# Side-chain swaps in a minibinder for a RidA family protein

The target, a RidA family protein from Paraburkholderia: MSFQRIDTPTQSNFPISNAVRAGKHIYTSQVPRDLTTGLILSDADMTTQARQAFSNLRTALEAAGGTLSDVVQLTIYLTDPDDFAAMNEVYGELFEYPYPNRATVVVKALLVPGMHIELVAQAVIEG

The starting minibinder: SEVRVRDIEVDGHTVRIAIQRYVYKGRAWFALAVIDNGISYFPTSDPAAHLDEFAAAAARAGVDPEDPKLRELEADLRRMQQ

Co-folded model of the target and the binder:
């Protein structure tokens, strides 16, 4: 069994795929990167970072031929529990019943200083 | 934050290079991005120590190391660090 790299607007030059397809299953992780500059929005508030991260997730799923409604499992990494409410408000604007499986985790830090959210998602898209 | 962006034409395609300075928890941080077919991204607190990595990413994208736009960005980065 093999997987294919999905050609997304934010594909990395490092040995990391932005998104992959294995059959009908899509695997991706997304950060709050401004797609026009390539820069992460590390100096923005949680609402802005969350909107960008979820927009990037939508963009990756659209490149795979799907939408946010195809997400079946979502892990949301935060660096501060006080950011949960702002993140969850953005999530609620974007997802509807039936909701994906979801975990929300507060970690000590994410890799980029000032980055406060990262998403890991699995989707199922009938090809 | 302070951001500089330059578009450099290489063999019929555009390489976009961005640099940023921002403050987080009272400290200056820098980010450098090179966009060609993909994104190379370098967050650092000491951009002068990583100029070689930045230049190498630009070179892999096909940018002449003497390109005046690249040289201008490198100079801007040094000024932002001072």
């Amino acid at each position: 069994m093999s997987f294919q790299r999905i050609d997304t607007p934010t594909q990395s030059n490092f040995p990391i795929s932005n998104a992959v397809r294995a059959g009908k299953h899509i695997y991706t992780s997304q950060v709050p990167r401004d797609l026009t500059t390539g820069l992460i929005l590390s100096d923005a508030d949680m609402t802005t970072q969350a909107r960008q991260a979820f927009s990037n997730l939508r963009t990756a799923l659209e490149a795979a031929g799907g939408t946010l409604s195809d997400v079946v499992q979502l892990t949301i990494y935060l660096t501060d529990p006080d950011d949960f409410a702002a993140m969850n408000e953005v999530y609620g604007e974007l997802f509807e019943y039936p909701y994906p499986n979801r975990a929300t985790v507060v970690v000590k830090a994410l890799l980029v200083p000032g980055m406060h959210i990262e998403l890991v998602a699995q989707a199922v898209i009938e090809g | 934050s302070e951001v500089r962006v330059r578009d450099i034409e290489v063999d019929g395609h555009t390489v976009r290079i961005a640099i940023q300075r921002y403050v987080y928890k009272g400290r200056a941080w820098f980010a450098l991005a090179v966009i060609d077919n993909g994104i190379s991204y370098f967050p650092t607190s000491d951009p002068a120590a990583h100029l070689d990595e930045f230049a190498a990413a630009a070179a892999r994208a096909g940018v002449d190391p003497e390109d005046p736009k690249l040289r201008e960005l490198e100079a801007d980065l040094r000024r932002m660090q001072q």

Nothing was tested at the bench, so every structure and every effect on binding here is a prediction.

## Variant 1: Tyr22Lys, Asn37Arg, Tyr41Phe

Carrying lysine in place of Tyr22, arginine in place of Asn37 and phenylalanine in place of Tyr41, the binder had a far weaker predicted interaction than the parent sequence, here the starting design. On strand 2, Tyr22 had rested against target Ser42 and Asp43 and hydrogen-bonded to the backbone of target Pro113. Lysine gave up that bond while forming a salt bridge with Asp43. The binder's Arg37 gained a backbone hydrogen bond to target Gln11, and its Phe41 traded target Gly38 for Arg33 and Val112. The new contacts apparently did not cover the losses, though no single swap could be blamed.

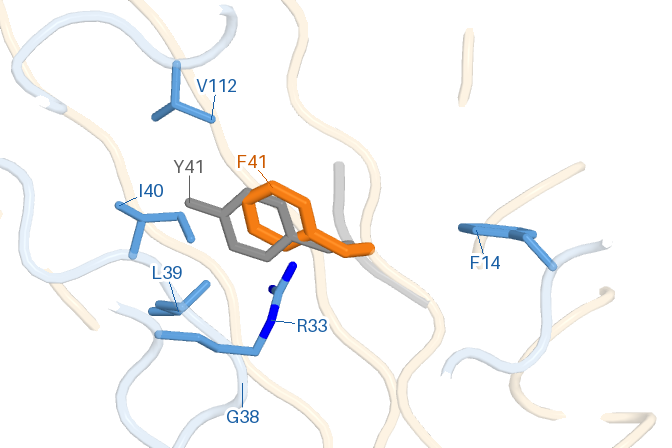
Phenylalanine in place of Tyr41 near target Arg33, Leu39, Ile40 and Val112, with the old side chain gray, the new one orange and target residues blue. Throughout, dashed lines are the polar contacts of just the one model drawn; the description keeps to bonds found in a majority of the models.

## Variant 2: Gln20Val, Asp36Tyr, Phe42Thr

The thing to know about valine in place of Gln20, tyrosine in place of Asp36 and threonine in place of Phe42 is that they greatly weakened predicted binding. The binder's Gln20 had leaned on target Leu39, its Asp36 had hydrogen-bonded to target Asn13, and its Phe42 had met target Phe14. The variant could not be placed reliably on the target, perhaps because these separate footholds all changed at once.

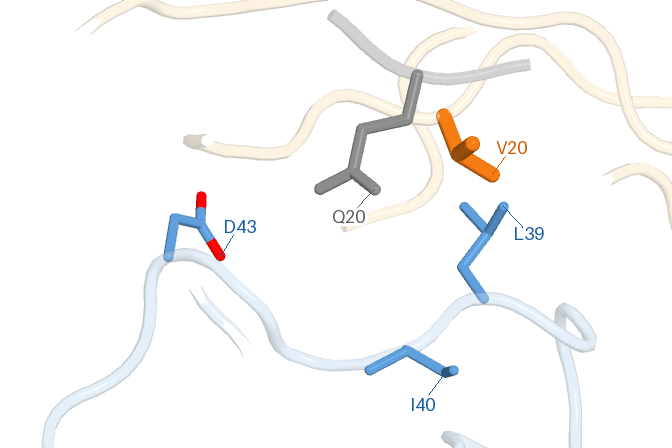
Valine in place of Gln20, with the variant laid onto the earlier pose beside target Leu39, Ile40 and Asp43.

## Variant 3: Pro43Val, Lys69Leu, Gln81Leu

Swapping in valine in place of Pro43 and leucine in place of both Lys69 and Gln81 left a stronger predicted binder, which became the parent sequence. On strand 4, Pro43 had touched target Val112, and valine reached target Pro113 as well. Valine suits both a strand and such a nonpolar patch. The helix 2 leucines made no lasting target contact, but could have contributed through the fold.

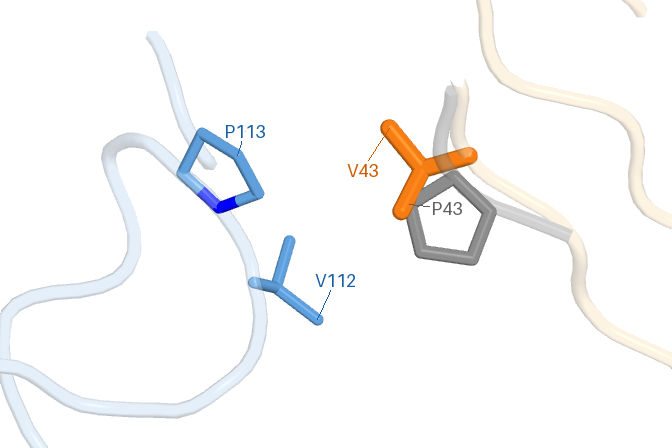
Valine in place of Pro43, with target Val112 and Pro113.

## Variant 4: Arg16Gln

Predicted binding with glutamine in place of Arg16 held, and the parent sequence stayed. Both side chains, on strand 2, hydrogen-bonded to the backbone of target Thr36. A neutral donor can satisfy a backbone carbonyl, so the positive charge seemed dispensable.

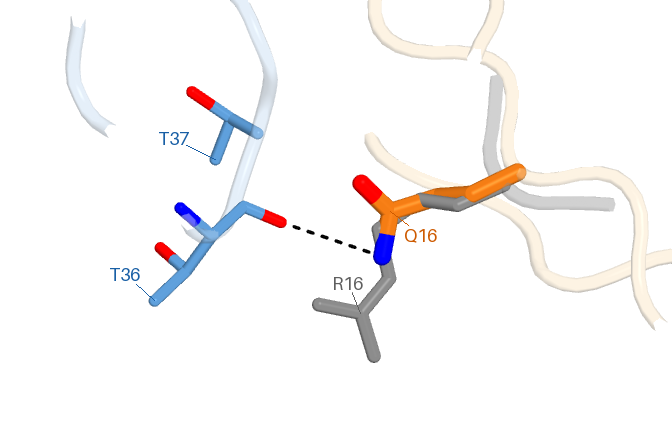
Glutamine in place of Arg16, beside target Thr36 and Thr37.

## Variant 5: Tyr24Trp

Carrying tryptophan in place of Tyr24, the binder roughly matched the parent sequence in predicted binding. Either ring lay against target Pro113, Gly114 and His116 from strand 2. The larger one found no new partner, which may explain why it added nothing, and it was not kept.

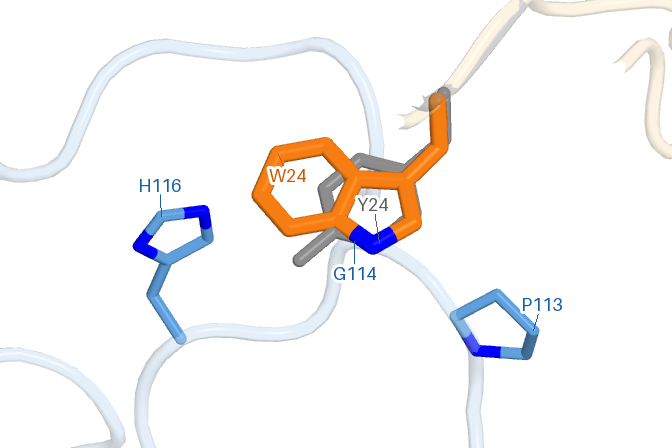
Tryptophan in place of Tyr24, with target Pro113, Gly114 and His116.

## Variant 6: Thr14Ile, Arg27Glu, Ala57Ser

Together, isoleucine in place of Thr14, glutamate in place of Arg27 and serine in place of Ala57 left the predicted interaction alone and were dropped. These positions, on strand 2, strand 3 and helix 1, had no persistent target contact before or after, probably why even a charge reversal was tolerated.

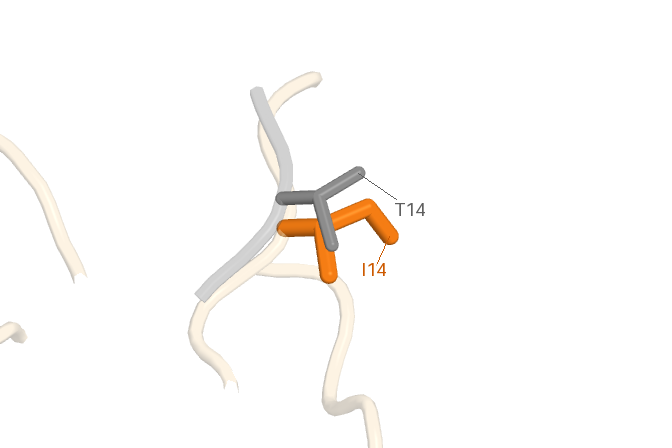
Isoleucine in place of Thr14, with no target residue close enough to draw.

## Variant 7: Tyr22Lys, Ala31Met, Ile35Tyr

Swapping in lysine in place of Tyr22, methionine in place of Ala31 and tyrosine in place of Ile35 left a much weaker predicted binder. Lysine again paired with target Asp43 but lacked the hydrogen bond to target Pro113. On strand 3, methionine only grazed the target, while tyrosine extended isoleucine's contact with target Thr37 and Gly38, adding hydrogen bonds to target Thr10 and the Leu35 backbone. Meanwhile the binder's Val3 and Gln20 came off target Leu39, suggesting that the added bulk had disturbed the sheet's fit.

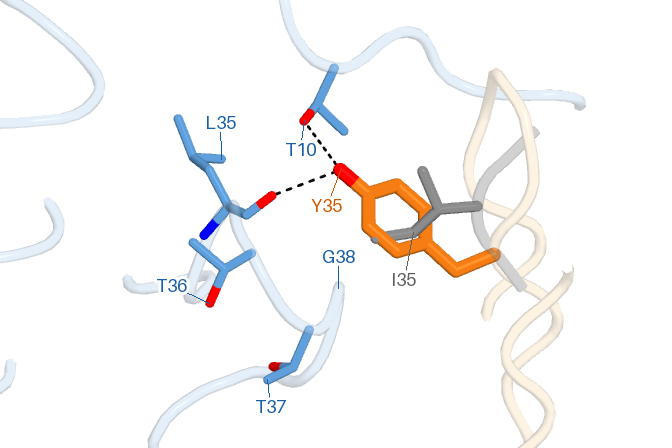
Tyrosine in place of Ile35, among target Thr10, Leu35, Thr36, Thr37 and Gly38.

## Variant 8: Ala57Thr

Binding with threonine in place of Ala57 was predicted to hold, so the parent sequence stayed. Neither residue engaged the target from helix 1. Some packing along the binder's strand 4 slipped, at no evident cost.

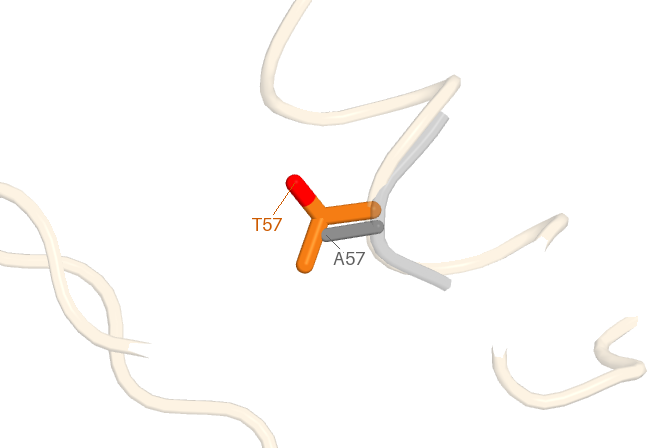
Threonine in place of Ala57, with no target residue within drawing range.

## Variant 9: Tyr22Met, Asp36Glu, Phe42Tyr

Carrying methionine in place of Tyr22, glutamate in place of Asp36 and tyrosine in place of Phe42, the binder had a far weaker predicted interaction. Methionine, with no hydroxyl to donate a hydrogen bond, merely brushed target Ser42 and Pro113. Glutamate kept aspartate's charge but lost its bond to target Asn13, perhaps through being too long. The binder's Tyr42 still met target Phe14, making the other swaps likelier causes.

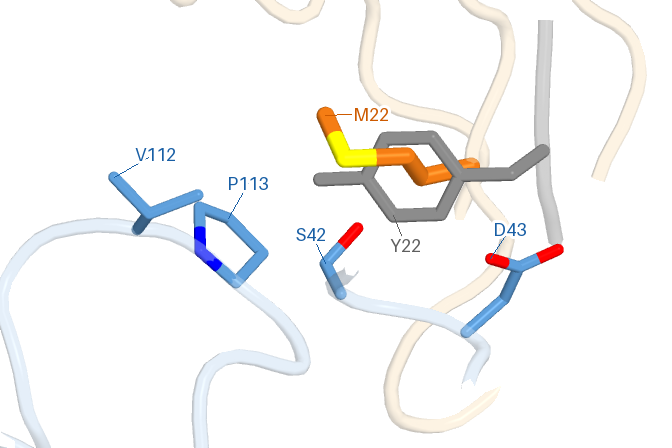
Methionine in place of Tyr22, near target Ser42, Asp43, Val112 and Pro113.

## Variant 10: Arg27Lys, Val34Ala, Ile35Ser

The combination of lysine in place of Arg27, alanine in place of Val34 and serine in place of Ile35 weakened the predicted interaction. Of these strand 3 residues, only Ile35 had pressed against the target, at Thr37 and Gly38, and the small, polar serine hardly reached them. The binder's Asp36 also lost its bond to target Asn13. Trimming neighboring side chains may have left this region poorly supported.

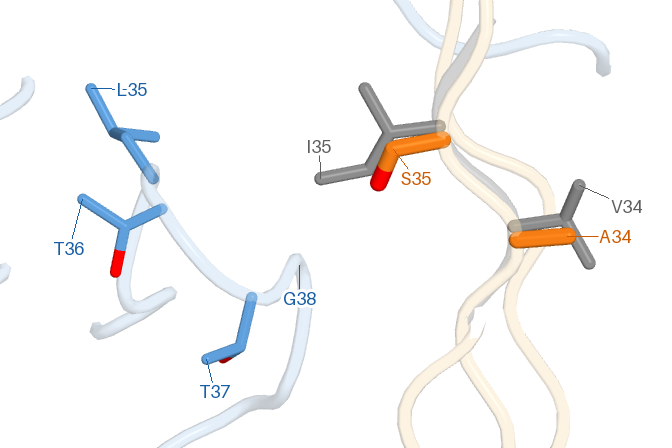
Serine in place of Ile35 and alanine in place of Val34, beside target Leu35, Thr36, Thr37 and Gly38.

## Variant 11: Tyr24His

Swapping in histidine in place of Tyr24 left a stronger predicted binder, and this became the parent sequence. Histidine stayed against target Pro113 and Gly114 but no longer touched target His116. Since tryptophan had brought no gain, a compact ring may sit more comfortably on this loop, though the contacts alone did not explain the improvement.

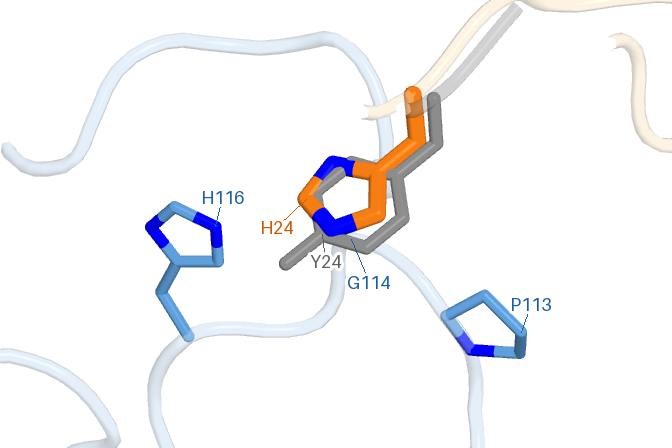
Histidine in place of Tyr24, with target Pro113, Gly114 and His116.

## Variant 12: Ala56Arg

Predicted binding with arginine in place of Ala56 held, and the swap was not adopted. Like alanine, arginine found no regular target partner from helix 1, so its charge presumably had little to act on.

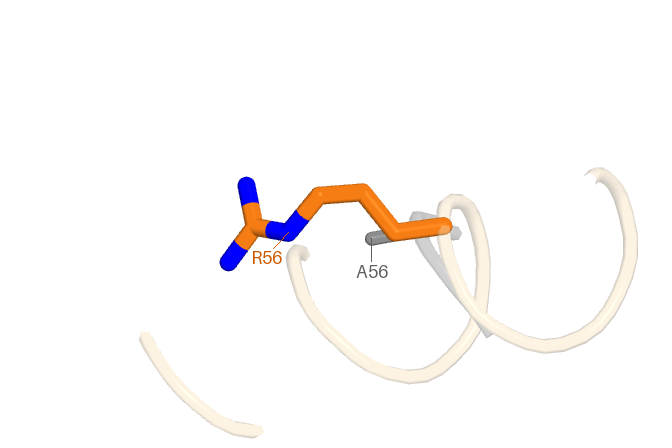
Arginine in place of Ala56, with no target residue near enough to show.

## Variant 13: Ser1His, Asp36Glu, Tyr41Asp

Carrying histidine in place of Ser1, glutamate in place of Asp36 and aspartate in place of Tyr41, the binder was predicted to bind far more weakly. Histidine kept the backbone bond to target Asp43 but lost serine's side-chain bond. Glutamate again failed to bond to target Asn13, and the binder's Ser40 let go of it too. Tyr41 had covered target Leu39, Ile40 and Val112, whereas aspartate offered only a salt bridge to target Arg33. An exposed ion pair was probably a poor trade for that hydrophobic packing.

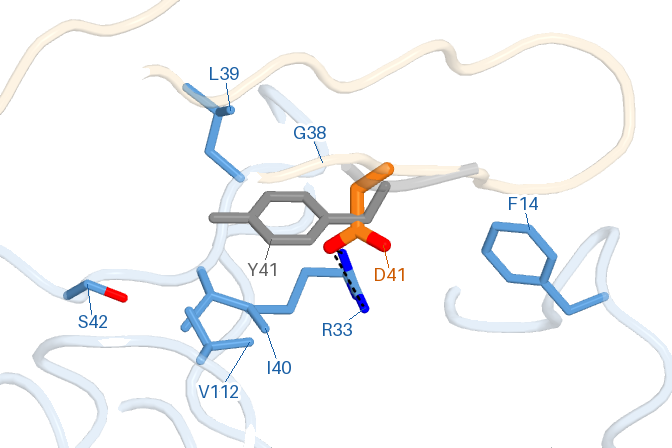
Aspartate in place of Tyr41, near target Arg33, Leu39, Ile40 and Val112.

## Variant 14: Pro65Lys

The thing to know about lysine in place of Pro65 is that it weakened predicted binding. Neither residue in this binder loop held on to the target, yet the binder's Ala33 lost touch with target Leu39. Proline restricts the backbone, so it may have been steadying the fold.

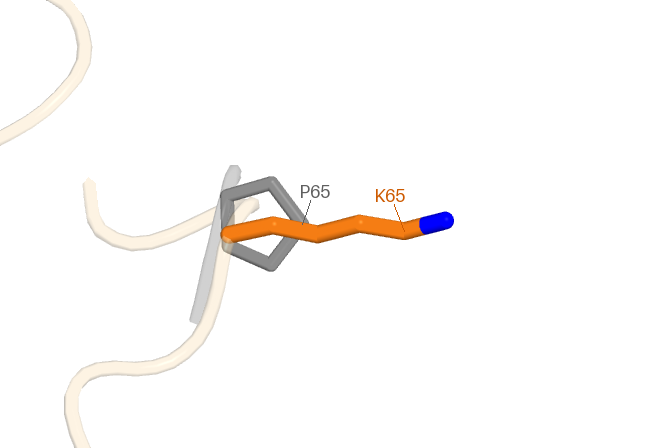
Lysine in place of Pro65, with no target residue close enough to draw.

## Variant 15: Ala31Ile

Swapping in isoleucine in place of Ala31 left a much weaker predicted binder. Both residues only skimmed target Leu39 from strand 3. Despite some new contacts elsewhere, the binder's Val3 and Ala18 lost Leu39, and Ala18 also lost target Thr37. Together with the earlier methionine variant, this suggested that bulk here shifts the sheet off its seat.

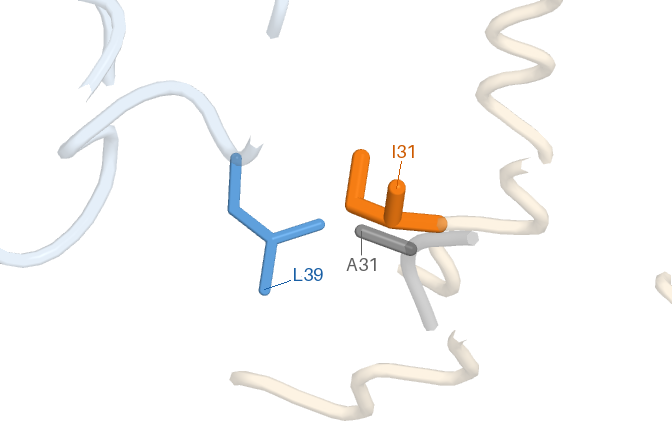
Isoleucine in place of Ala31, beside target Leu39.

## Variant 16: Asp52Ala, Ala59Glu, Pro65Lys

Predicted binding with alanine in place of Asp52, glutamate in place of Ala59 and lysine in place of Pro65 worsened. None of these positions engaged the target, and the binder's Ala33 again lost target Leu39. The proline swap had done similar harm alone, so the helix 1 swaps evidently offered no rescue.

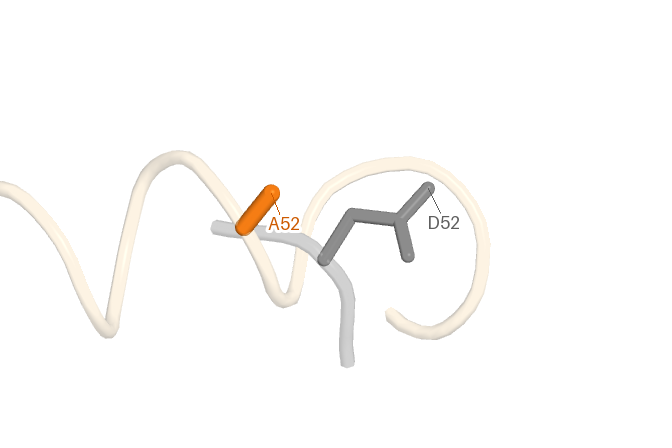
Alanine in place of Asp52, with no target residue within drawing range.

## Variant 17: Thr14Ile, Ala56Arg, Ala57Thr

Carrying isoleucine in place of Thr14, arginine in place of Ala56 and threonine in place of Ala57, the binder about matched the parent sequence in predicted binding and did not replace it. All had been tolerated in earlier variants, and combining them still created no stable target contact.

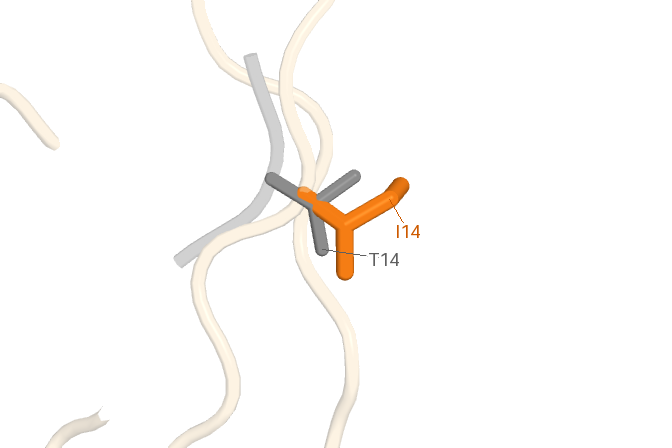
Isoleucine in place of Thr14, with no target residue near enough to show.

## Variant 18: His24Tyr, Ala56Lys, Ala59Glu

Together, tyrosine in place of His24, lysine in place of Ala56 and glutamate in place of Ala59 weakened the predicted interaction. Tyrosine regained target His116, while the helix 1 positions stayed out of contact. The drop fitted the earlier preference for histidine, although the helix swaps may have shared in it.

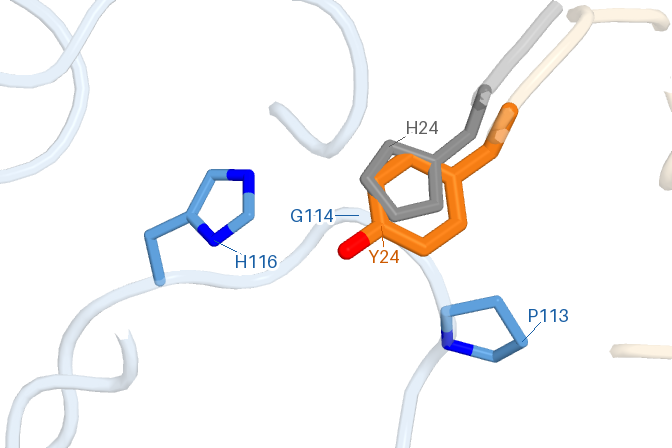
Tyrosine in place of His24, with target Pro113, Gly114 and His116.

## What the predictions favor for this target

The best design was variant 11, with His24, Val43, Leu69 and Leu81 carried forward. It had a confidently modelled interface and stronger predicted binding than the start.

Its sequence: SEVRVRDIEVDGHTVRIAIQRYVHKGRAWFALAVIDNGISYFVTSDPAAHLDEFAAAAARAGVDPEDPLLRELEADLRRMLQ

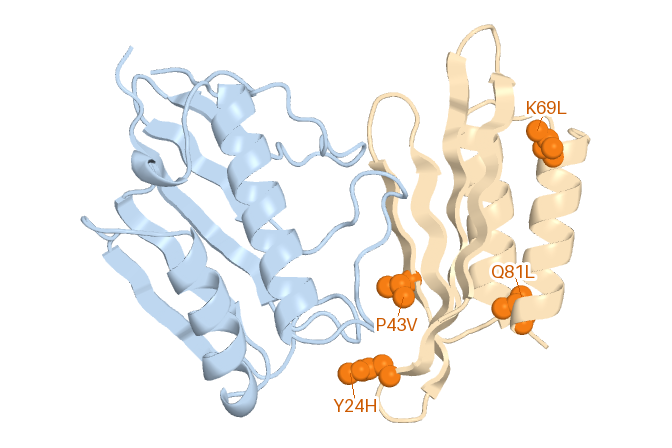
The final complex, with the target pale blue, the binder pale orange and side chains that differ from the start as orange spheres.

The predictions favored a sheet fitted closely to the target's loops. Around target Thr37 to Ile40, that meant packing from the binder's Val3, Ala18, Gln20, Ala33, Ile35 and aromatic Tyr41, with a small residue at binder position 31. Target Pro113 was met by the binder's Tyr22, Trp29, Val43 and His24, the last preferred over larger rings.

Polar contacts seemed to depend on reach more than charge. The binder's Asp36, Gly38, Ile39 and Ser40 hydrogen-bonded to target Asn13, its Ser1 to target Asp43, and either arginine or glutamine at binder position 16 to target Thr36.

The predictions argued against enlarging the binder's Ala31 or replacing its Pro65, each costly alone. Replacing its Tyr22, Ile35, Asp36 or Tyr41 also went badly, even when a salt bridge resulted, though those swaps were only tried in combinations.